The binder covers a stretch of an SAF domain-containing protein from Nocardiopsaceae made up of an exposed strand edge, a hydrophobic patch beside it and charged loops nearby. All structures here are computed, and every change in binding is a prediction rather than a measurement.

Target sequence: MRVINLTPHEVRVVDEEARVIRTWPSAPRPARVEAARVPLRDLDGIPLMAERRTRAANLPEPRAGVWFIVSSVVSSAHPERGDLLVPSDLVRDGRGVVTACRSFVVVSDSVCGARPLPLASTAPG

Starting design, an 89-residue minibinder: SLEAWDPEDDDWGFLAFARGRIAHLYPVPRSLLGKSPDEMIEESRKLSPEERRRFLRTLRSAIRRARERGATRFVVVRSPEEALRLRRQ

Here is the predicted structure of the unmutated complex.
């Protein structure tokens, strides 16, 4: 099993006793998302703006047997991906700084069927 | 330590459960691949007392959290492809 850490930080997974199970260093080119604002046409004299989420930069295509650790923002931009691990059950030190995780989550539309596209909510069928 | 981490012994999987669009994944050792949580508990009785205590504490925490989230199925997966089958059910 192979895991590649695409966050800008070292990721550490620990057991219930806070013993380190595994550590993944950050890859050289972390995945990241930038949002863009896109003007829509006027609605009854009210200018409308939409926030268009870009796809993540530096996110590799899926590879057989490979997981990618990403931020929740990157995961959210790619709801079709089932290979993106987001650190969960976070461990914090006495200052509240995240030092480790105890698990990961995968958030994907592929379990429950297709999610509507962001711009297609009014286009059934 | 690094010398305790044999790359072949680092071959491990995730104990996975899914609820809706979210799968939760907890690391488990390779010896438990293909086993249900109940089978993992039974196999743990073959470990030394210290290994069993550490294992059971981790496993119980994962199962408890999964049950709190309404999960009814748990599998050990090694790849995203295996995890997709869990979520499609």
């Amino acid at each position: 099993m192979r895991v590649i850490n695409l966050t800008p930080h070292e990721v550490r997974v620990v057991d219930e006793e806070a013993r380190v199970i595994r550590t993944w260093p950050s890859a050289p080119r972390p995945a990241r998302v930038e949002a863009a604002r896109v003007p829509l046409r006027d609605l009854d004299g009210i200018p409308l703006m939409a926030e268009r989420r870009t796809r993540a930069a530096n996110l590799p295509e899926p590879r057989a047997g490979v997981w990618f650790i990403v931020s929740s923002v990157v995961s959210s931009a790619h709801p079709e991906r089932g290979d993106l691990l987001v650190p969960s059950d976070l461990v914090r030190d006495g200052r509240g700084v995240v030092t480790a995780c105890r698990s990961f989550v995968v958030v994907s539309d592929s379990v429950c069927g297709a999610r509507p596209l962001p711009l297609a909510s009014t286009a059934p069928g | 330590s690094l010398e305790a981490w044999d790359p072949e012994d680092d071959d491990w999987g995730f104990l996975a459960f899914a609820r809706g669009r979210i799968a939760h994944l907890y690391p488990v050792p390779r010896s438990l691949l293909g086993k249900s949580p109940d089978e993992m508990i039974e196999e743990s009785r073959k470990l030394s007392p210290e290994e069993r205590r550490r294992f059971l504490r981790t496993l119980r925490s994962a199962i408890r959290r999964a049950r709190e989230r309404g999960a009814t199925r748990f599998v050990v997966v090694r790849s995203p492809e295996e995890a997709l089958r869990l979520r499609r059910q």

The binder's second strand pairs with the target's edge, A23 with target V106 and L25 with target F104. Binder F14 sits in the hydrophobic patch, while the third helix faces target E16, E17, R19 and D89. Each mutant is built on the best design so far and compared with it.

The first mutant combines F to L at position 14, L to F at position 25 and S to L at position 79, and predicted binding is weaker. Binder F14 had rested against target M1, W67, L85 and F104, with L25 against W67 and V106 and S79 at the margin. No reliable complex emerges, and the cause cannot be assigned to one mutation.

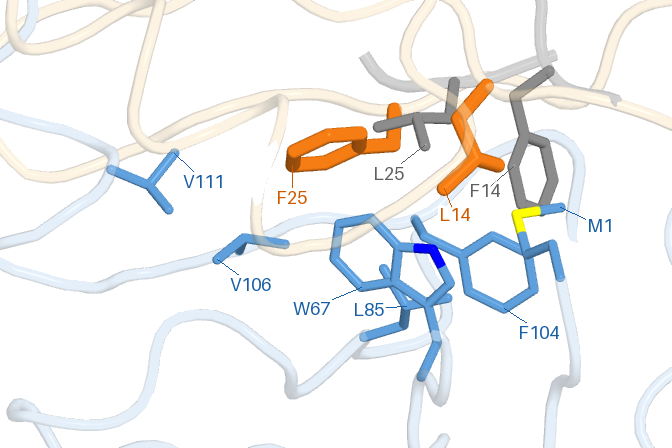
Positions 25 (L to F) and 14 (F to L) with target M1, W67, L85 and F104; old side chains are gray, new ones orange and target residues blue. These views use one predicted model apiece and draw its polar contacts as dashes; the description keeps to bonds found in a majority of the models.

F to I at position 14, alone, is expected to reduce affinity. The binder's placement becomes uncertain. Isoleucine is hydrophobic too, but this smaller, branched side chain probably cannot span the patch as the flat ring does.

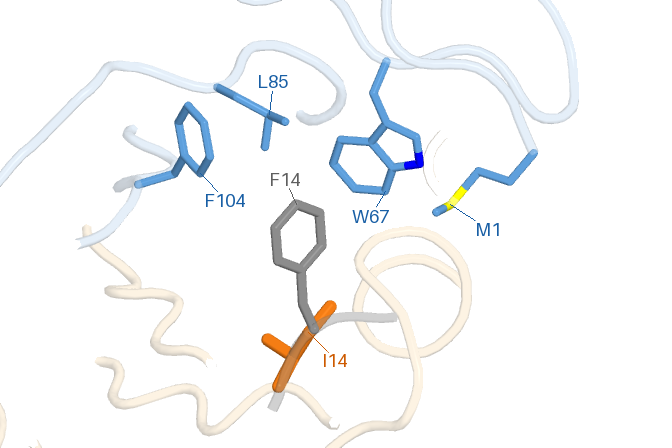
F to I at position 14, with target M1, W67, L85 and F104.

Together, W to N at position 12, A to G at position 23, Y to W at position 26 and R to E at position 54 rank far lower, with no dependable binding mode. Losing the binder's tryptophan against target M1, R22 and W24 could be responsible, as could a flexible glycine in the paired strand or the loss of the tyrosine's hydrogen bond to target D89.

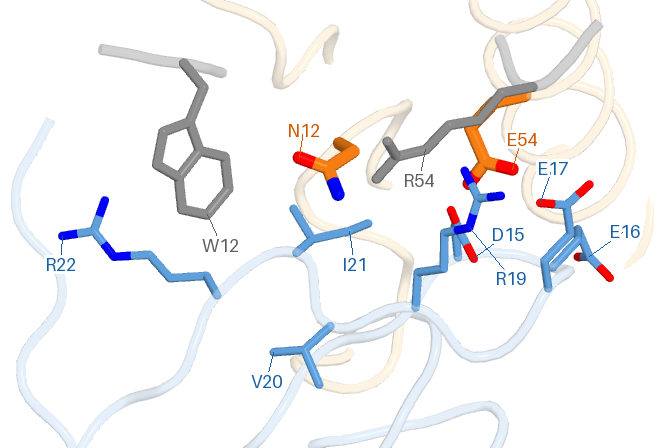
W to N at position 12 and R to E at position 54, overlaid on the earlier pose, with target E17, R19, I21 and R22.

R to K at position 54 leaves predicted binding about the same. The arginine lay near the like-charged target R19, whereas the lysine makes no lasting contact. Any relief may be offset by losses elsewhere, including binder Y26's hydrogen bond to target D89.

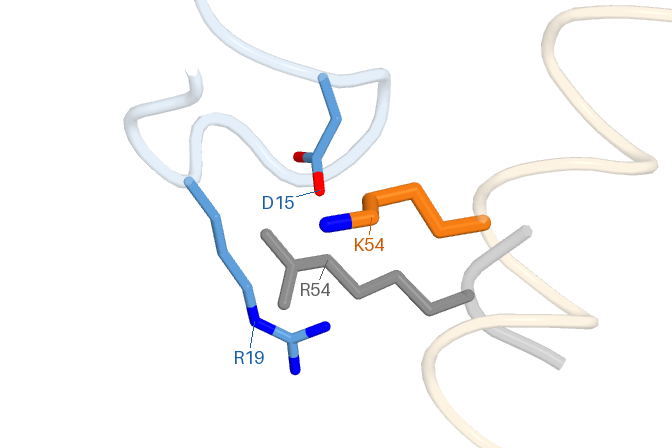
R to K at position 54, with target D15 and R19.

L to F at position 25 with R to E at position 64 is predicted to strengthen binding, and both are kept. Binder F25 preserves the strand pairing and the contacts with target W67 and V106, and also reaches L85 and F104, suggesting that the ring fills the patch better. Position 64 has no stable contact either way. The binder shifts, and its D6 gains a salt bridge to target R22.

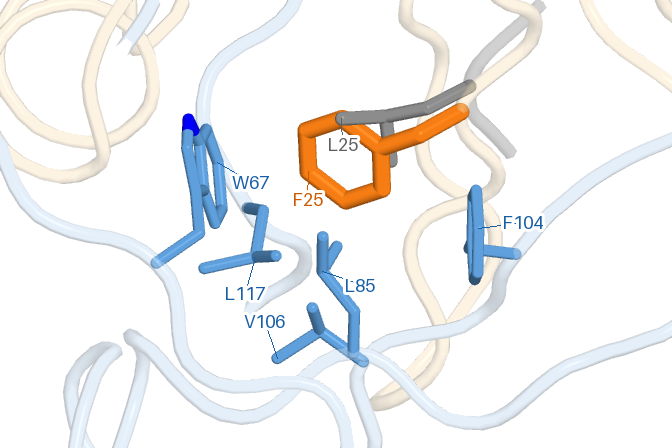
L to F at position 25, with target W67, L85, F104 and V106.

Y to Q at position 26 plus E to Y at position 81 is computed to be very unfavorable. The binder's tyrosine had hydrogen-bonded to target D89 and leaned on S103, and its glutamate had bonded to the backbone of target G65. Either loss might explain why no convincing complex forms.

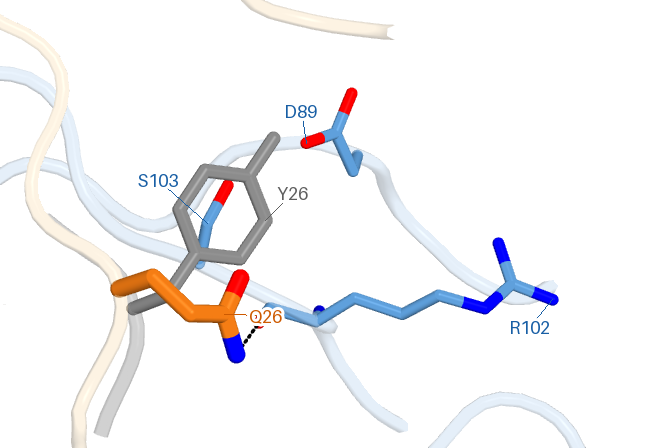
Y to Q at position 26, with target D89, R102 and S103.

With A to T at position 18, predicted binding is much weaker and the binder has no trustworthy placement. The alanine, in the first strand, made no persistent target contact, so the contacts do not explain this. Perhaps the binder's own fold needs a small residue here.

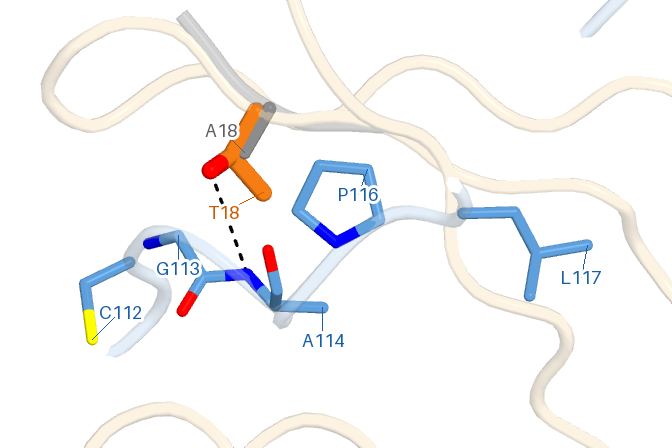
A to T at position 18, with target C112, G113 and A114.

The next mutant carries G to A at position 13, R to K at position 21, P to L at position 27 and F to P at position 74. It ranks higher and becomes the best design so far. Binder K21 retains the backbone bond to target S108 and the salt bridge to D109. Binder L27 meets target I21, R22 and W24, where proline touched V13. Position 13 only grazes the target, and 74 has no regular contact. The leucine's packing is a plausible contributor, but is not isolated.

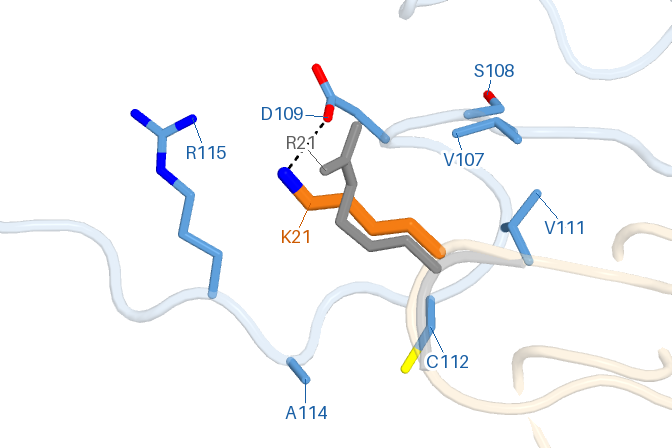
R to K at position 21, with target S108, D109 and C112.

L to V at position 27 makes little predicted difference, so leucine stays. Valine trades target R22 and W24 for V13 while still touching I21. The leucine's particular contacts therefore seem dispensable.

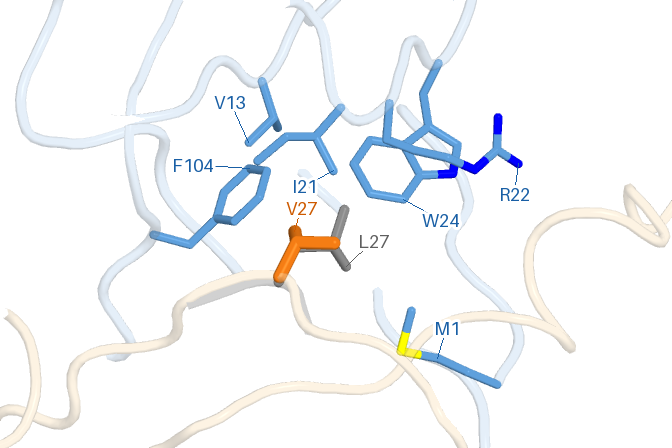
L to V at position 27, with target V13, I21, R22 and W24.

L to D at position 2, E to L at position 8 and I to V at position 22 together rank about level and are not adopted. The binder's aspartate gives up the leucine's contacts with target R2, I4, P60, R63 and F68. Position 8 exchanges a salt bridge to target R22 for packing on R2, and the valine touches target V105 but no longer V107. The binder shifts and its W5 finds new partners, which may compensate.

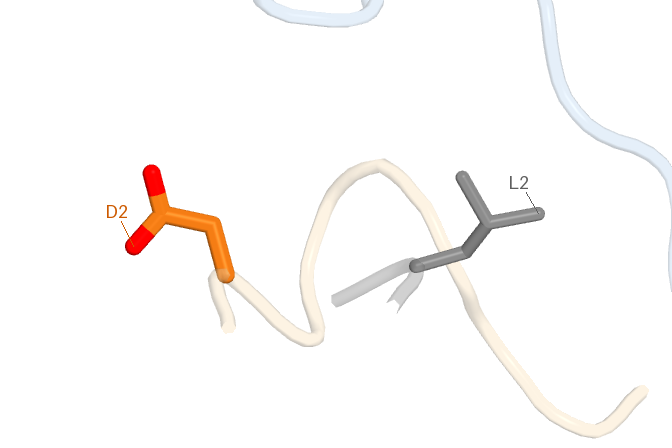
L to D at position 2, with the old binder overlaid on the new pose and no target residue close enough to draw.

F to Y at position 14, R to K at position 78 and R to S at position 87 are jointly expected to reduce affinity sharply. Within the patch, the tyrosine touches only target M1, perhaps because its hydroxyl suits the nonpolar surroundings poorly. Position 78 loses its backbone bond to target W67, and 87 its hold on V111. As the binder moves, its F25 also leaves target W67 and L85.

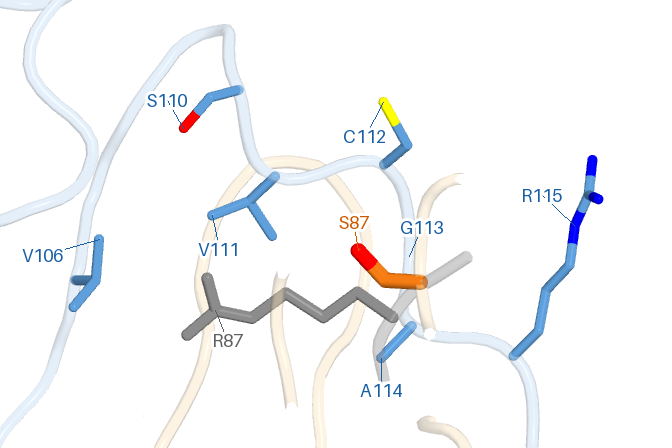
R to S at position 87, with target S110, V111 and C112.

Predicted affinity hardly moves with L to E at position 2 and E to D at position 50, and neither is kept. The new glutamate only brushes target R2, and position 50 loses a marginal contact with target R19. Binder R53 gains a salt bridge to target E17, possibly balancing the lost leucine packing.

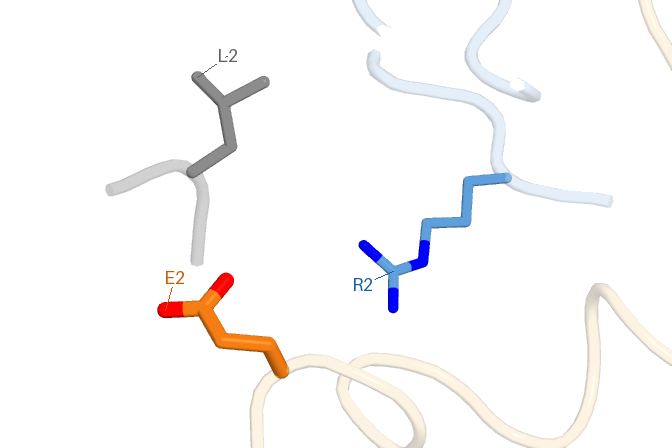
L to E at position 2, with the old binder overlaid on the new pose, beside target R2.

R to H at position 88 is computed to be neutral. Histidine adds a hydrogen bond to the backbone of target S110, where arginine had no stable contact. Such a bond may do little more than replace one to water.

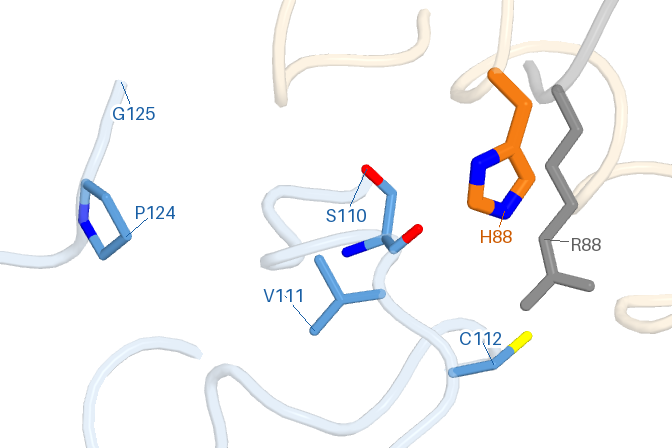
R to H at position 88, with target S110, V111 and C112.

L to H at position 2 leaves the ranking essentially unchanged. Histidine merely skims target R2 and I4, while binder R53 again pairs with target E17. With aspartate, glutamate and histidine all tolerated, the leucine's packing appears replaceable.

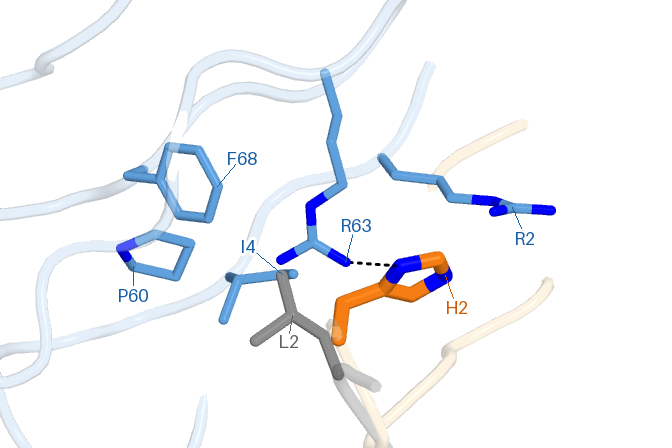
L to H at position 2, with target R2, I4, P60, R63 and F68.

Combining I to K at position 22, R to N at position 57 and A to E at position 71 is expected to enhance affinity, and all are carried forward. Binder K22 keeps target V107 but releases V105, N57 gives up the salt bridge to target E17, and E71 has no lasting contact. Meanwhile binder R53 pairs with target E17, and binder R54 with target D15. This rearrangement along the acidic loop may account for the gain, though no single mutation can be credited.

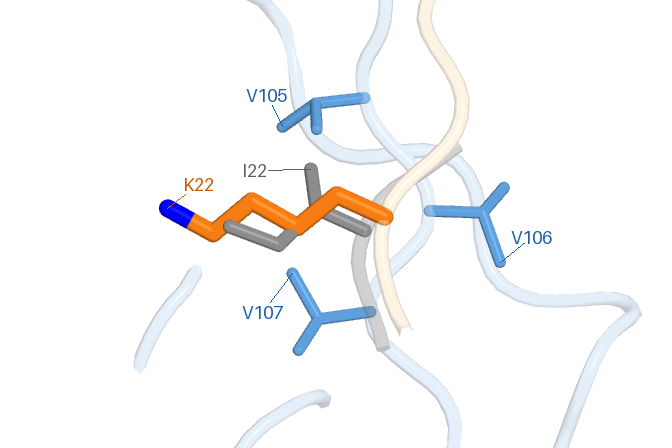
I to K at position 22, with target V105, V106 and V107.

V to P at position 77 ranks far lower. Proline presses on target W67, which valine scarcely reached, but the binder shifts and its R78 loses both target M1 and the backbone bond to W67. Proline lacks a backbone NH and probably distorts this third strand.

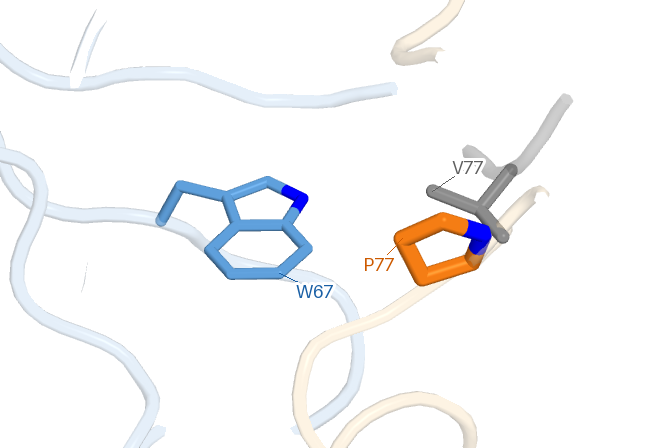
V to P at position 77, with target W67.

E to R at position 64 is computed to be favorable, and the restored arginine is kept. Neither residue holds a target contact, so the effect looks indirect, perhaps electrostatic. Binder Y26 and R69 now engage target D89, and binder E51 pairs with target R19. This also suggests that F25 drove the earlier gain it shared with E64.

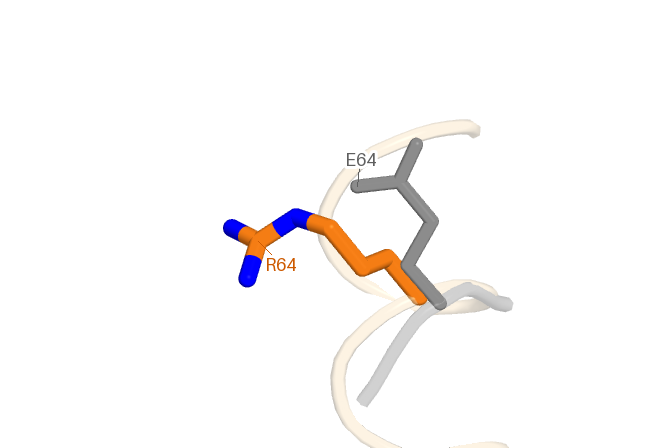
E to R at position 64, with no target residue close enough to draw.

E to M at position 3 is predicted to weaken binding greatly. The glutamate only grazed target I4, and methionine makes no lasting contact. Yet the binder shifts, and its D6 and E8 lose their salt bridges to target R22. The charge may help position this acidic segment.

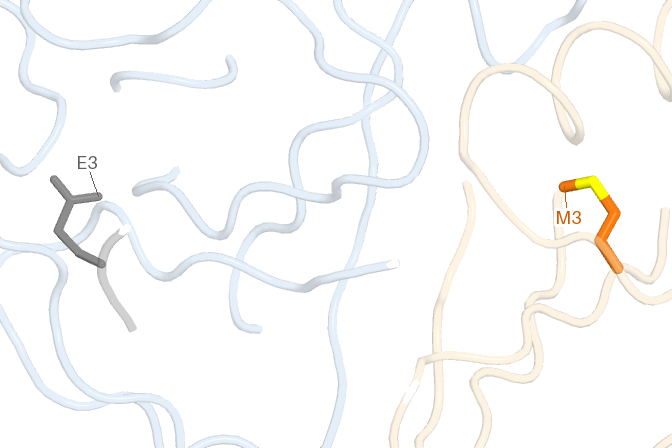
E to M at position 3, with the old binder overlaid on the new pose and no target residue close enough to draw.

The best design overall is the mutant that restores R64. It ranks far above the start, with a confidently modelled interface, and carries A13, K21, K22, F25, L27, N57, E71 and P74.

Final sequence: SLEAWDPEDDDWAFLAFARGKKAHFYLVPRSLLGKSPDEMIEESRKLSPEERRRFLNTLRSAIRRARERGETRPVVVRSPEEALRLRRQ

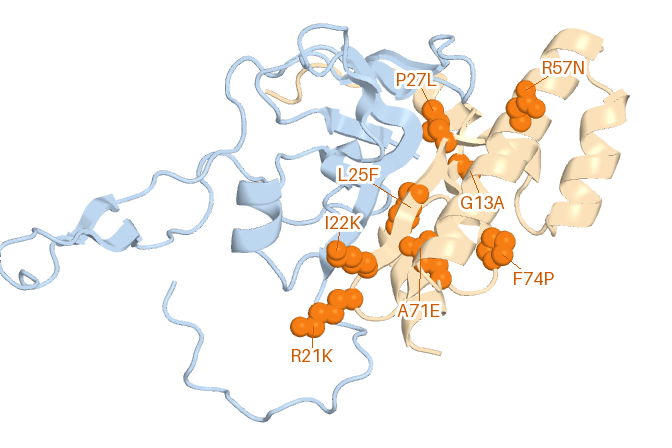
The final complex, with the target pale blue, the binder pale orange and side chains that differ from the start as orange spheres.

For this target, the predictions favor backbone pairing from binder positions 21, 23 and 25 to target S108, V106 and F104, with phenylalanines at binder positions 14 and 25 covering the patch around target W67. They favor retaining binder W12 and Y26, although neither was changed alone. Around this core, the preferred design matches charges: binder D6, E8 and D9 face target R22, and binder arginines at 53, 54, 65 and 69 face target D15, E16, E17 and D89. Binder positions 2, 27 and 88 allow some variation. The predictions argue against a smaller or more polar residue at binder position 14, and against threonine at 18, proline at 77 and methionine at 3, all three at positions that had little direct contact with the target.